# Nanobody edits against a Paracoccaceae phage head-tail adaptor

The binder covered a mostly polar patch of β-strands and neighbouring loops on the phage head-tail adaptor from Paracoccaceae. Acidic and amide side chains lay across this surface, with aromatic and aliphatic ones among them. The binder was a 120-residue nanobody (VHH), numbered here sequentially along its chain, as is the target.

Target sequence: MIKADFYKPTITKGDYQEDILSWAHQFSSGVKTKTVTFKDILAAQQSVSDVSLLVYCRKNPNTMAIESNWQVELAGDRYEVNGIDANPSNRAEIILYCERVTP

Starting nanobody: QVQLQESGGGLVQPGGSLRLSCAASGSLIIMYDMGWYRQAPGKQREQVATIDRNNKINYADSVKGRFTISRDNAKNTVYLQMNSLKPEDTAVYYCNALKTRTSGSVTESWGQGTQVTVSS

In silico complex, binder last:
């Protein structure tokens, strides 16, 4: 289990009506992680342009609120949530399909 | 990059049905907003149906009640069930995969299209 911090994107308007993105911390949770492999992607060859991470969370009211484009911070790195499997084979968990945020 | 391959197009009589498939490779569709678009000769490409990463579905008014989009993440495939087809549904149908990041960065892929012709 690794401590993970979850952030929701918040959009506000700047002085020139431009969108300003900020990150609102929602909760922390222990998670398990797994690096995406050929077996997990079901592809003959995976693209190596981005690191993909699976994040396994217990189902609870906090984790069930997660949506795409939220971000999660764990082990010193930041990841954007791209996809959510709320009905995996382990019904006590949800699986987040994440992409590393690049500076 | 996700690659998309459409199939299931063809010639059908008015009132008929077709099911289009969009098989994805190179990435997983669970990570993308998926959609079907169409372009008839002399017209602009238009949205037909979309299913986003939160499973929210939108349809063009002209196809509501007749078309159904679905995704099968285990097969990495998106479908468009087209019922009660009309001549105005004649077009090339394109599958689209879109990921818009909060940074504003966009990854978008299109298939090559499949022809649907509805004719007496």
């Amino acid at each position: 289990m690794i401590k993970a911090d979850f952030y929701k994107p918040t959009i506000t308007k700047g002085d020139y009506q431009e969108d300003i993105l900020s990150w609102a911390h929602q909760f922390s949770s222990g998670v398990k992680t797994k690096t995406v492999t050929f077996k997990d992607i079901l592809a003959a060859q995976q693209s190596v342009s981005d690191v993909s991470l699976l994040v396994y969370c217990r189902k609870n009211p906090n984790t069930m609120a997660i949506e795409s484009n939220w971000q999660v911070e764990l082990a010193g790195d930041r990841y954007e949530v791209n996809g959510i499997d709320a009905n995996p084979s382990n019904r006590a968990e949800i699986i987040l399909y994440c992409e590393r945020v690049t500076p | 990059q996700v690659q998309l391959q459409e199939s299931g197009g063809g010639l059908v009589q008015p009132g008929g049905s077709l099911r289009l498939s969009c098989a994805a490779s190179g990435s997983l569709i669970i990570m993308y907003d998926m959609g079907w678009y169409r372009q008839a000769p002399g017209k602009q490409r238009e949205q037909v149906a979309t299913i986003d990463r939160n499973n929210k579905i939108n349809y063009a008014d002209s196809v509501k009640g007749r078309f159904t989009i679905s995704r099968d993440n285990a097969k990495n495939t998106v479908y468009l069930q087209m019922n009660s087809l009309k001549p105005e549904d004649t077009a090339v149908y394109y599958c689209n995969a879109l990921k818009t990041r909060t940074s504003g960065s966009v990854t978008e892929s299109w298939g090559q299209g499949t022809q649907v012709t509805v004719s007496s």

In the starting design, CDR1 residues L28, I30 and M31 lay against the target around N82, I84, D85 and Y97. In CDR2, R53 and N54 hydrogen-bonded to the target's N69 and S68, respectively. In CDR3, K99 and R101 formed salt bridges with the target's E99, while T102 sat by its W23 and E80.

Nothing was measured in the lab, so every structure and effect described here was a computed prediction. Each trial edited the current lead, meaning the best design up to that point, and was compared with it.

## Trial 1: M31→S + R53→N

M31→S in CDR1 and R53→N in CDR2 gave a large predicted loss. M31 had rested against the target's N82, while R53 had lain along S68 and hydrogen-bonded to N69. The variant could not be placed on the target with confidence, so its contacts were unknown. Both replacements were shorter and may have fallen short of those partners, but their effects could not be separated. The starting design remained the current lead.

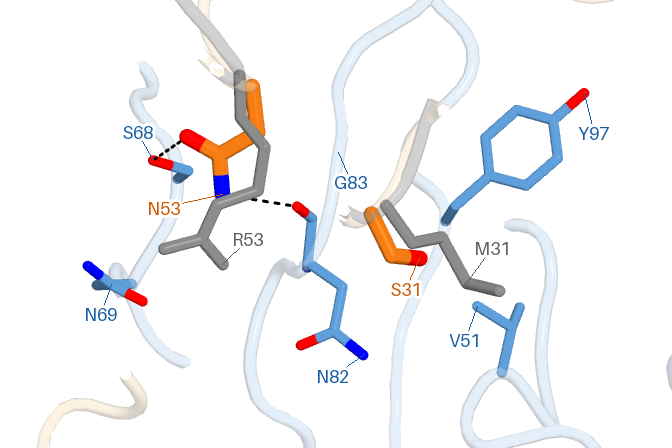
R53→N and M31→S near target residues S68, N69, N82 and Y97, with old side chains in gray, new ones in orange and target residues in blue. Only one of the repeated predictions is pictured each time, with dashes for its possible hydrogen bonds; the text goes by what most predictions agree on, which may be fewer bonds.

## Trial 2: L28→K + K99→N

With L28→K in CDR1 and K99→N in CDR3, the modelled interface deteriorated. L28 had leaned on the target's Y97, and K99 had combined contact with N82 and a salt bridge to E99. No reliable binding pose emerged. Asparagine has neither the charge nor the reach of lysine, which offered one possible explanation, although the edit at 28 might also have contributed. The pair was dropped.

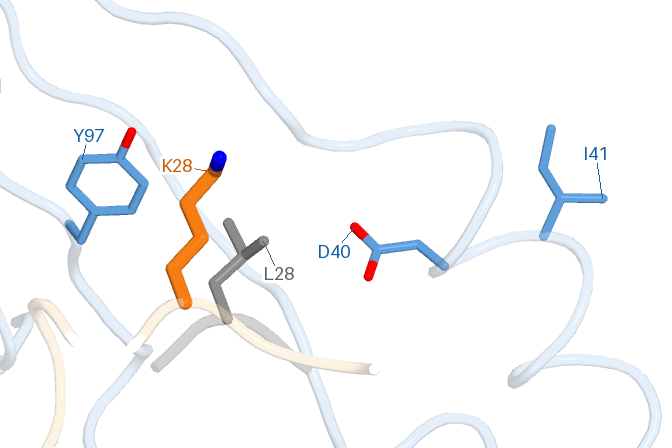
L28→K with target residues D40, I41 and Y97.

## Trial 3: T102→D

The predicted effect of T102→D in CDR3 was negative. The threonine had nestled among the target's P9, W23, N69 and E80, hydrogen-bonding to E80 through both backbone and side chain. The variant adopted a different pose, in which the aspartate hydrogen-bonded to the target's own T102 instead. A carboxylate was probably a poor neighbour for the acidic E80, and it could not donate a hydrogen bond as the hydroxyl could. The edit was not kept.

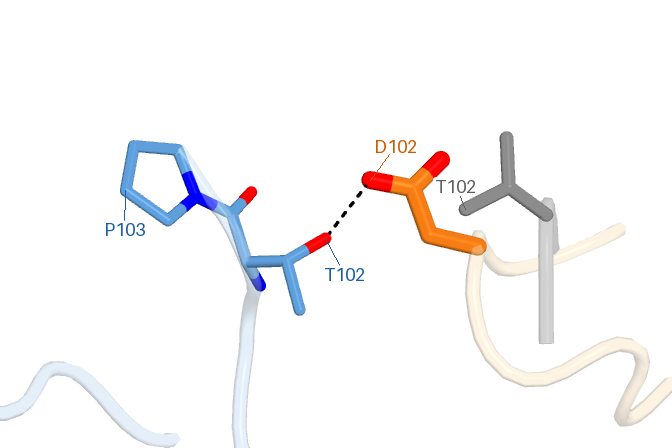
T102→D with the target's T102 and P103, the old binder laid onto the new pose.

## Trial 4: T102→S

T102→S, at the same CDR3 position, gave a predicted gain. Serine preserved the backbone and side-chain hydrogen bonds to the target's E80 and stayed against W23. It gave up threonine's packing with P9 and N69 but found a hydrogen bond to Q71. Removing the methyl group may have let the hydroxyl settle more comfortably among its polar partners. This variant became the current lead.

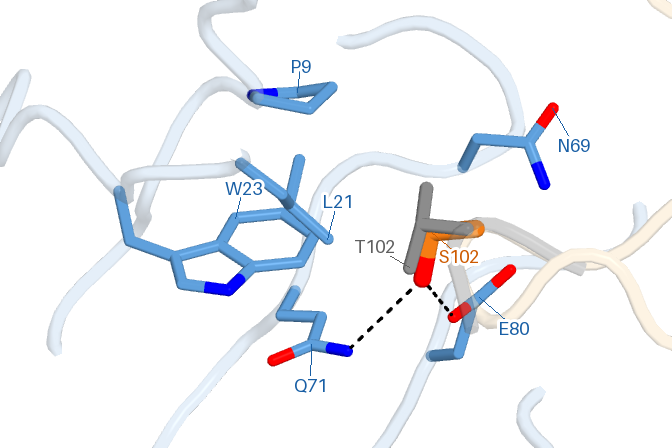
T102→S among target residues W23, N69, Q71 and E80.

## Trial 5: N54→F

N54→F in CDR2 made the modelled interface deteriorate sharply. In the current lead, N54 had touched the target's E67 and hydrogen-bonded to the backbone of S68. The variant had no dependable placement. A phenyl ring cannot make that side-chain hydrogen bond, and its nonpolar bulk probably suited this polar loop badly. N54 was retained.

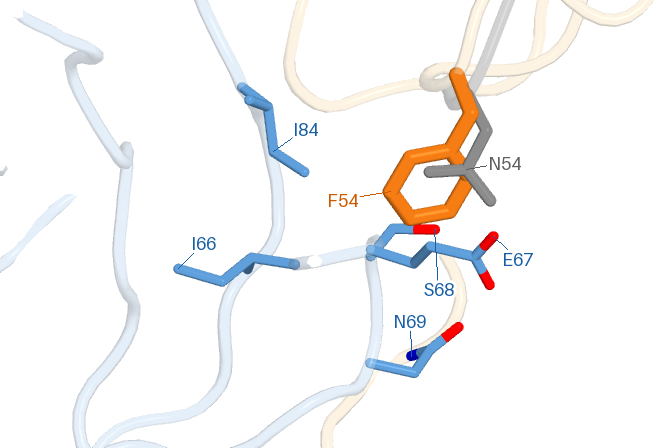
N54→F near target residues E67, S68 and N69, the variant laid onto the earlier design's pose.

## Trial 6: S27→D

S27→D in CDR1 produced a predicted loss. The serine had hydrogen-bonded to the target's D50. The aspartate bonded to S49 instead and left its negative charge close to D50, where repulsion was likely.

Elsewhere, the binder's R101 gained a salt bridge with D50, but its Y32 lost a hydrogen bond to that residue. Binder K99 also lost its bridge to target E99, and binder S102 its bond to Q71. One misplaced charge thus appeared to disturb contacts well beyond its own loop. The current lead stood.

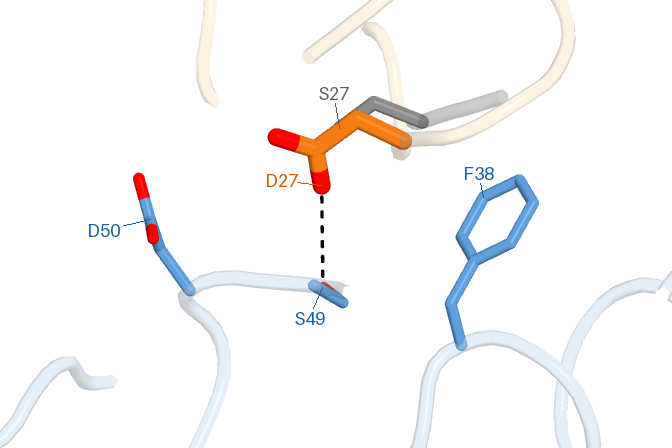
S27→D beside target residues F38, S49 and D50.

## Trial 7: I30→L + N54→E

When I30→L in CDR1 was combined with N54→E in CDR2, the modelled interface improved. Isoleucine had lain against the target's I84, D85 and Y97, whereas leucine lay against G83 and Y97. Glutamate kept asparagine's contact with E67 and its hydrogen bond to the S68 backbone, and added a bond to the S68 side chain, whose hydroxyl is a natural donor for a carboxylate.

The binder's R53 also picked up a hydrogen bond to the backbone of target N82, while its K99 lost the salt bridge with target E99. This trial alone could not divide the credit between the edits, and both were carried into the current lead.

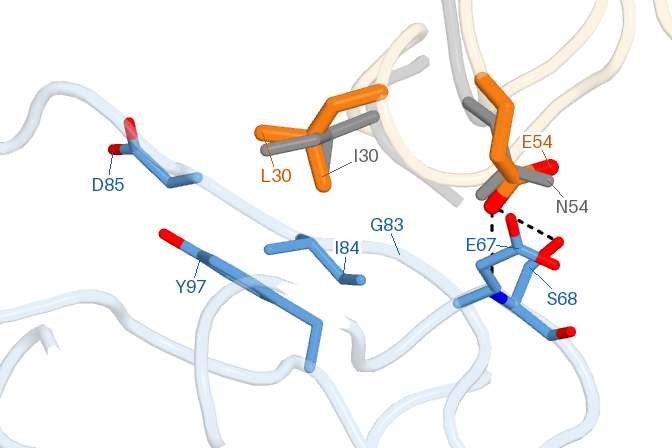
I30→L and N54→E with target residues E67, S68, G83, I84, D85 and Y97.

## Trial 8: R101→H

A large predicted loss followed R101→H in CDR3. Arginine had rested on the target's E99 and formed a salt bridge with it. Histidine only grazed N69, E80 and E99. Being shorter and mostly uncharged at neutral pH, it was probably unable to replace a long cation on this acidic stretch. R101 stayed.

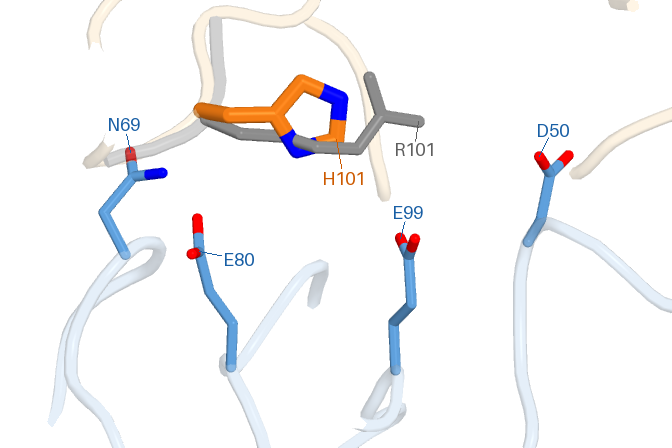
R101→H with target residues D50, N69, E80 and E99.

## Trial 9: L30→I

L30→I restored the original CDR1 residue, and its predicted effect was strongly negative. Packing moved from the target's G83 and Y97 back to I84, D85 and Y97, and the binder's E54 lost contact with E67.

Because E54 was held constant, this trial showed that leucine mattered in this background. The two isomers differ in where they branch, so shape was the likely cause: isoleucine's branch next to the backbone may have seated the binder less well. L30 was kept.

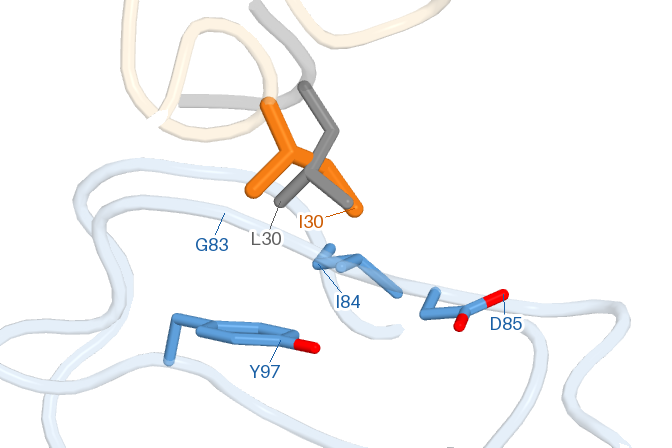
L30→I against target residues G83, I84, D85 and Y97.

## Trial 10: R53→Q + K99→H

The modelled interface deteriorated greatly with R53→Q in CDR2 and K99→H in CDR3. R53 had lain along the target's S68 and hydrogen-bonded to N69 and the N82 backbone. K99, in the current lead, had formed a salt bridge with D50 and touched N82. The variant's pose was too uncertain to read. Each edit removed a long, positively charged side chain, and either could have been responsible. Neither was adopted.

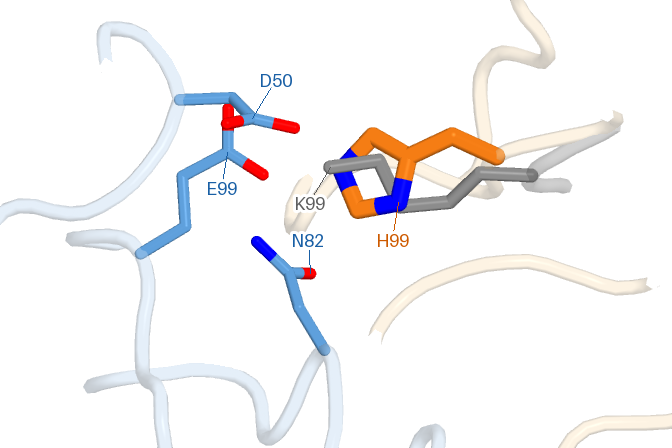
K99→H near target residues D50, N82 and E99, the variant laid onto the earlier design's pose.

## Trial 11: S27→P + S102→Y

S27→P in CDR1 together with S102→Y in CDR3 led to a large predicted loss. S27 had only brushed the target's S47 and V48, and proline made no consistent contact. Tyrosine spread over P9, L21, W23 and N69 and kept the backbone hydrogen bond to E80, but lost serine's side-chain bond to it.

The pose shifted, and the binder's K99 came away from target N82. The ring may have displaced CDR3, or proline may have constrained CDR1. In either case, the broader packing did not make up for it, and the pair was discarded.

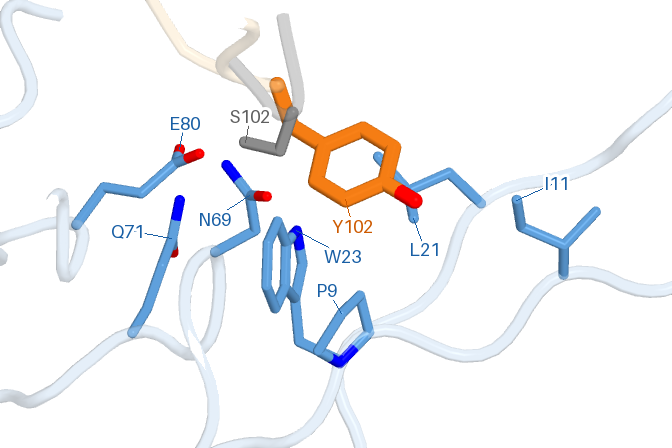
S102→Y with target residues P9, L21, W23, N69 and E80.

## Trial 12: L30→F + R101→K

For L30→F in CDR1 and R101→K in CDR3, the predicted effect was strongly negative. Phenylalanine touched the same target residues as leucine, G83 and Y97. Lysine kept the salt bridge to target E99 but lacked arginine's packing against it, and the binder's K99 lost contact with N82. These modest differences did not clearly explain so large a loss, nor show which edit caused it. The current lead was unchanged.

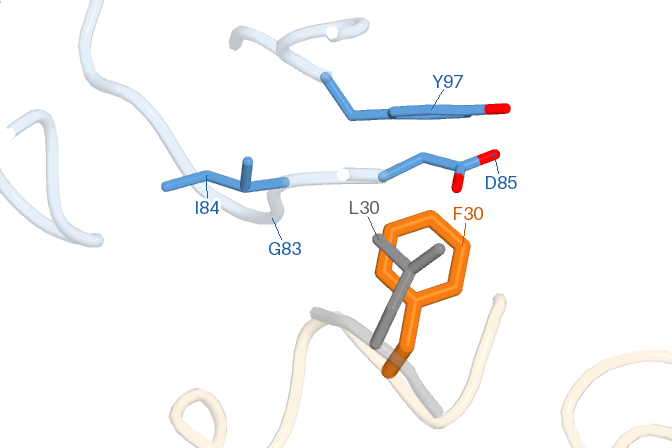
L30→F against target residues G83, I84, D85 and Y97.

## Trial 13: G26→D + E54→R

G26→D in CDR1 plus E54→R in CDR2 brought a large predicted loss. G26 had been in light contact with the target's S47 and V48, while E54 had touched E67 and hydrogen-bonded to S68. No trustworthy pose was obtained. Arginine might have looked a good match for the acidic E67, but it could not accept hydrogen bonds as glutamate did. Replacing glycine may also have restricted the CDR1 backbone. Both edits were set aside.

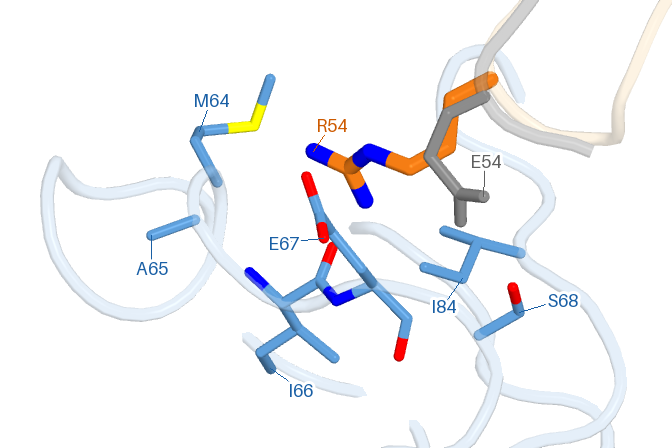
E54→R near target residues E67 and S68, the variant laid onto the earlier design's pose.

## Trial 14: E54→H + S102→G

E54→H in CDR2 and S102→G in CDR3 caused the modelled interface to deteriorate markedly. Histidine lay against the target's E67 and S68 and kept the hydrogen bond to the S68 backbone, but not the one to its side chain. Glycine retained only the backbone bond to E80, losing serine's hydroxyl bond and its contact with W23. The weakening of both sites plausibly accounted for the result, in unknown proportions. The current lead kept E54 and S102.

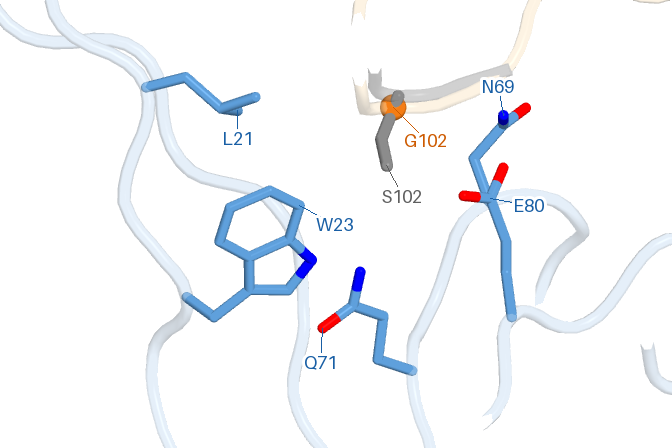
S102→G with target residues W23, N69, Q71 and E80.

## Trial 15: R53→V + E54→D

The neighbouring CDR2 edits R53→V + E54→D resulted in a large predicted loss. The original pair had hydrogen-bonded to the target's S68, N69 and N82, and the variant could not be positioned with any certainty. Valine has no polar side-chain group to replace arginine's, while aspartate keeps glutamate's charge with less reach. Either change might have loosened the loop's hold, and neither was carried forward.

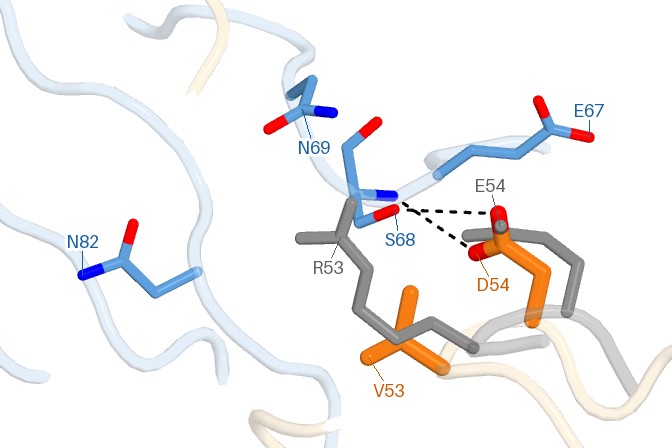
R53→V and E54→D with target residues E67, S68, N69 and N82.

## Trial 16: L28→K + K99→R

L28→K in CDR1 with K99→R in CDR3 yielded a predicted gain. Lysine lay against the target's Y97 as leucine had, presumably using its aliphatic stem. Arginine kept the salt bridge with D50 and the contact with N82. Since the partners were unchanged, the contacts did not explain the gain.

L28→K had also been part of the loss in trial 2, alongside K99→N. The contrast was consistent with a need for positive charge at 99, although the backgrounds differed. Both edits entered the current lead.

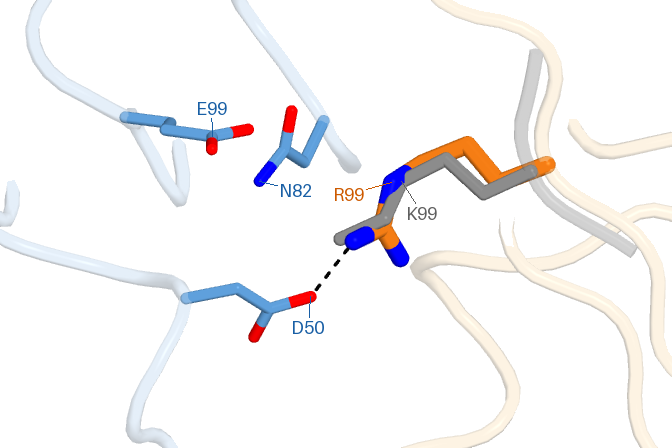
K99→R with target residues D50, N82 and E99.

## The final design

The best design overall was that of trial 16, carrying L28→K + I30→L + N54→E + K99→R + T102→S. It represented a large predicted gain over the start, and its interface was modelled with confidence.

Final nanobody: QVQLQESGGGLVQPGGSLRLSCAASGSKILMYDMGWYRQAPGKQREQVATIDRENKINYADSVKGRFTISRDNAKNTVYLQMNSLKPEDTAVYYCNALRTRSSGSVTESWGQGTQVTVSS

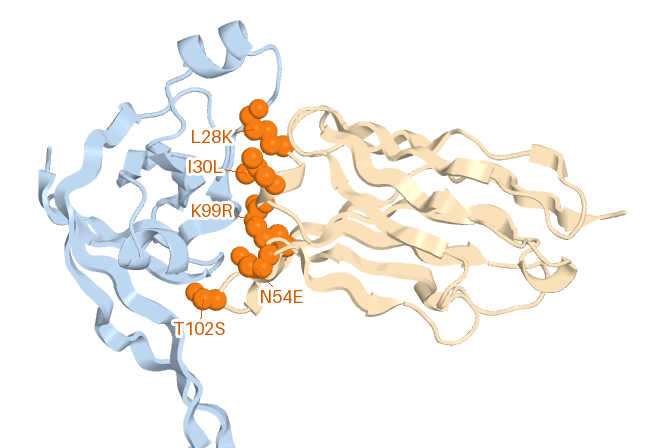
The whole final complex, with the target in pale blue, the binder in pale orange and side chains that differ from the start as orange spheres.

## What the predictions favored on this target

In CDR3, the predictions favored long cations facing the target's acids: binder R99 paired with D50, and R101 with E99. Binder position 102 was best served by serine, a small hydroxyl-bearing residue that bonded to E80 beside W23. The backbone of binder T100 added a hydrogen bond to N69.

In CDR2, they favored R53, which reached the target's N69 and the N82 backbone, and a hydrogen-bond acceptor at 54 facing S68. Every variant that replaced R53 fared much worse, though each carried another edit.

In CDR1, leucine was preferred to isoleucine at 30, and in the final model it lay across the target's G83, I84, D85 and Y97. Binder M31 covered V51, N82 and Y97, K28 leaned on Y97, and G26 made a backbone-to-backbone hydrogen bond with S47.

The single edits argued against aspartate at binder positions 27 and 102, near the target's D50 and E80, against phenylalanine at 54, and against histidine at 101. Paired edits suggested, less firmly, avoiding aromatic rings at 30 and 102 and the loss of positive charge at 53 or 99.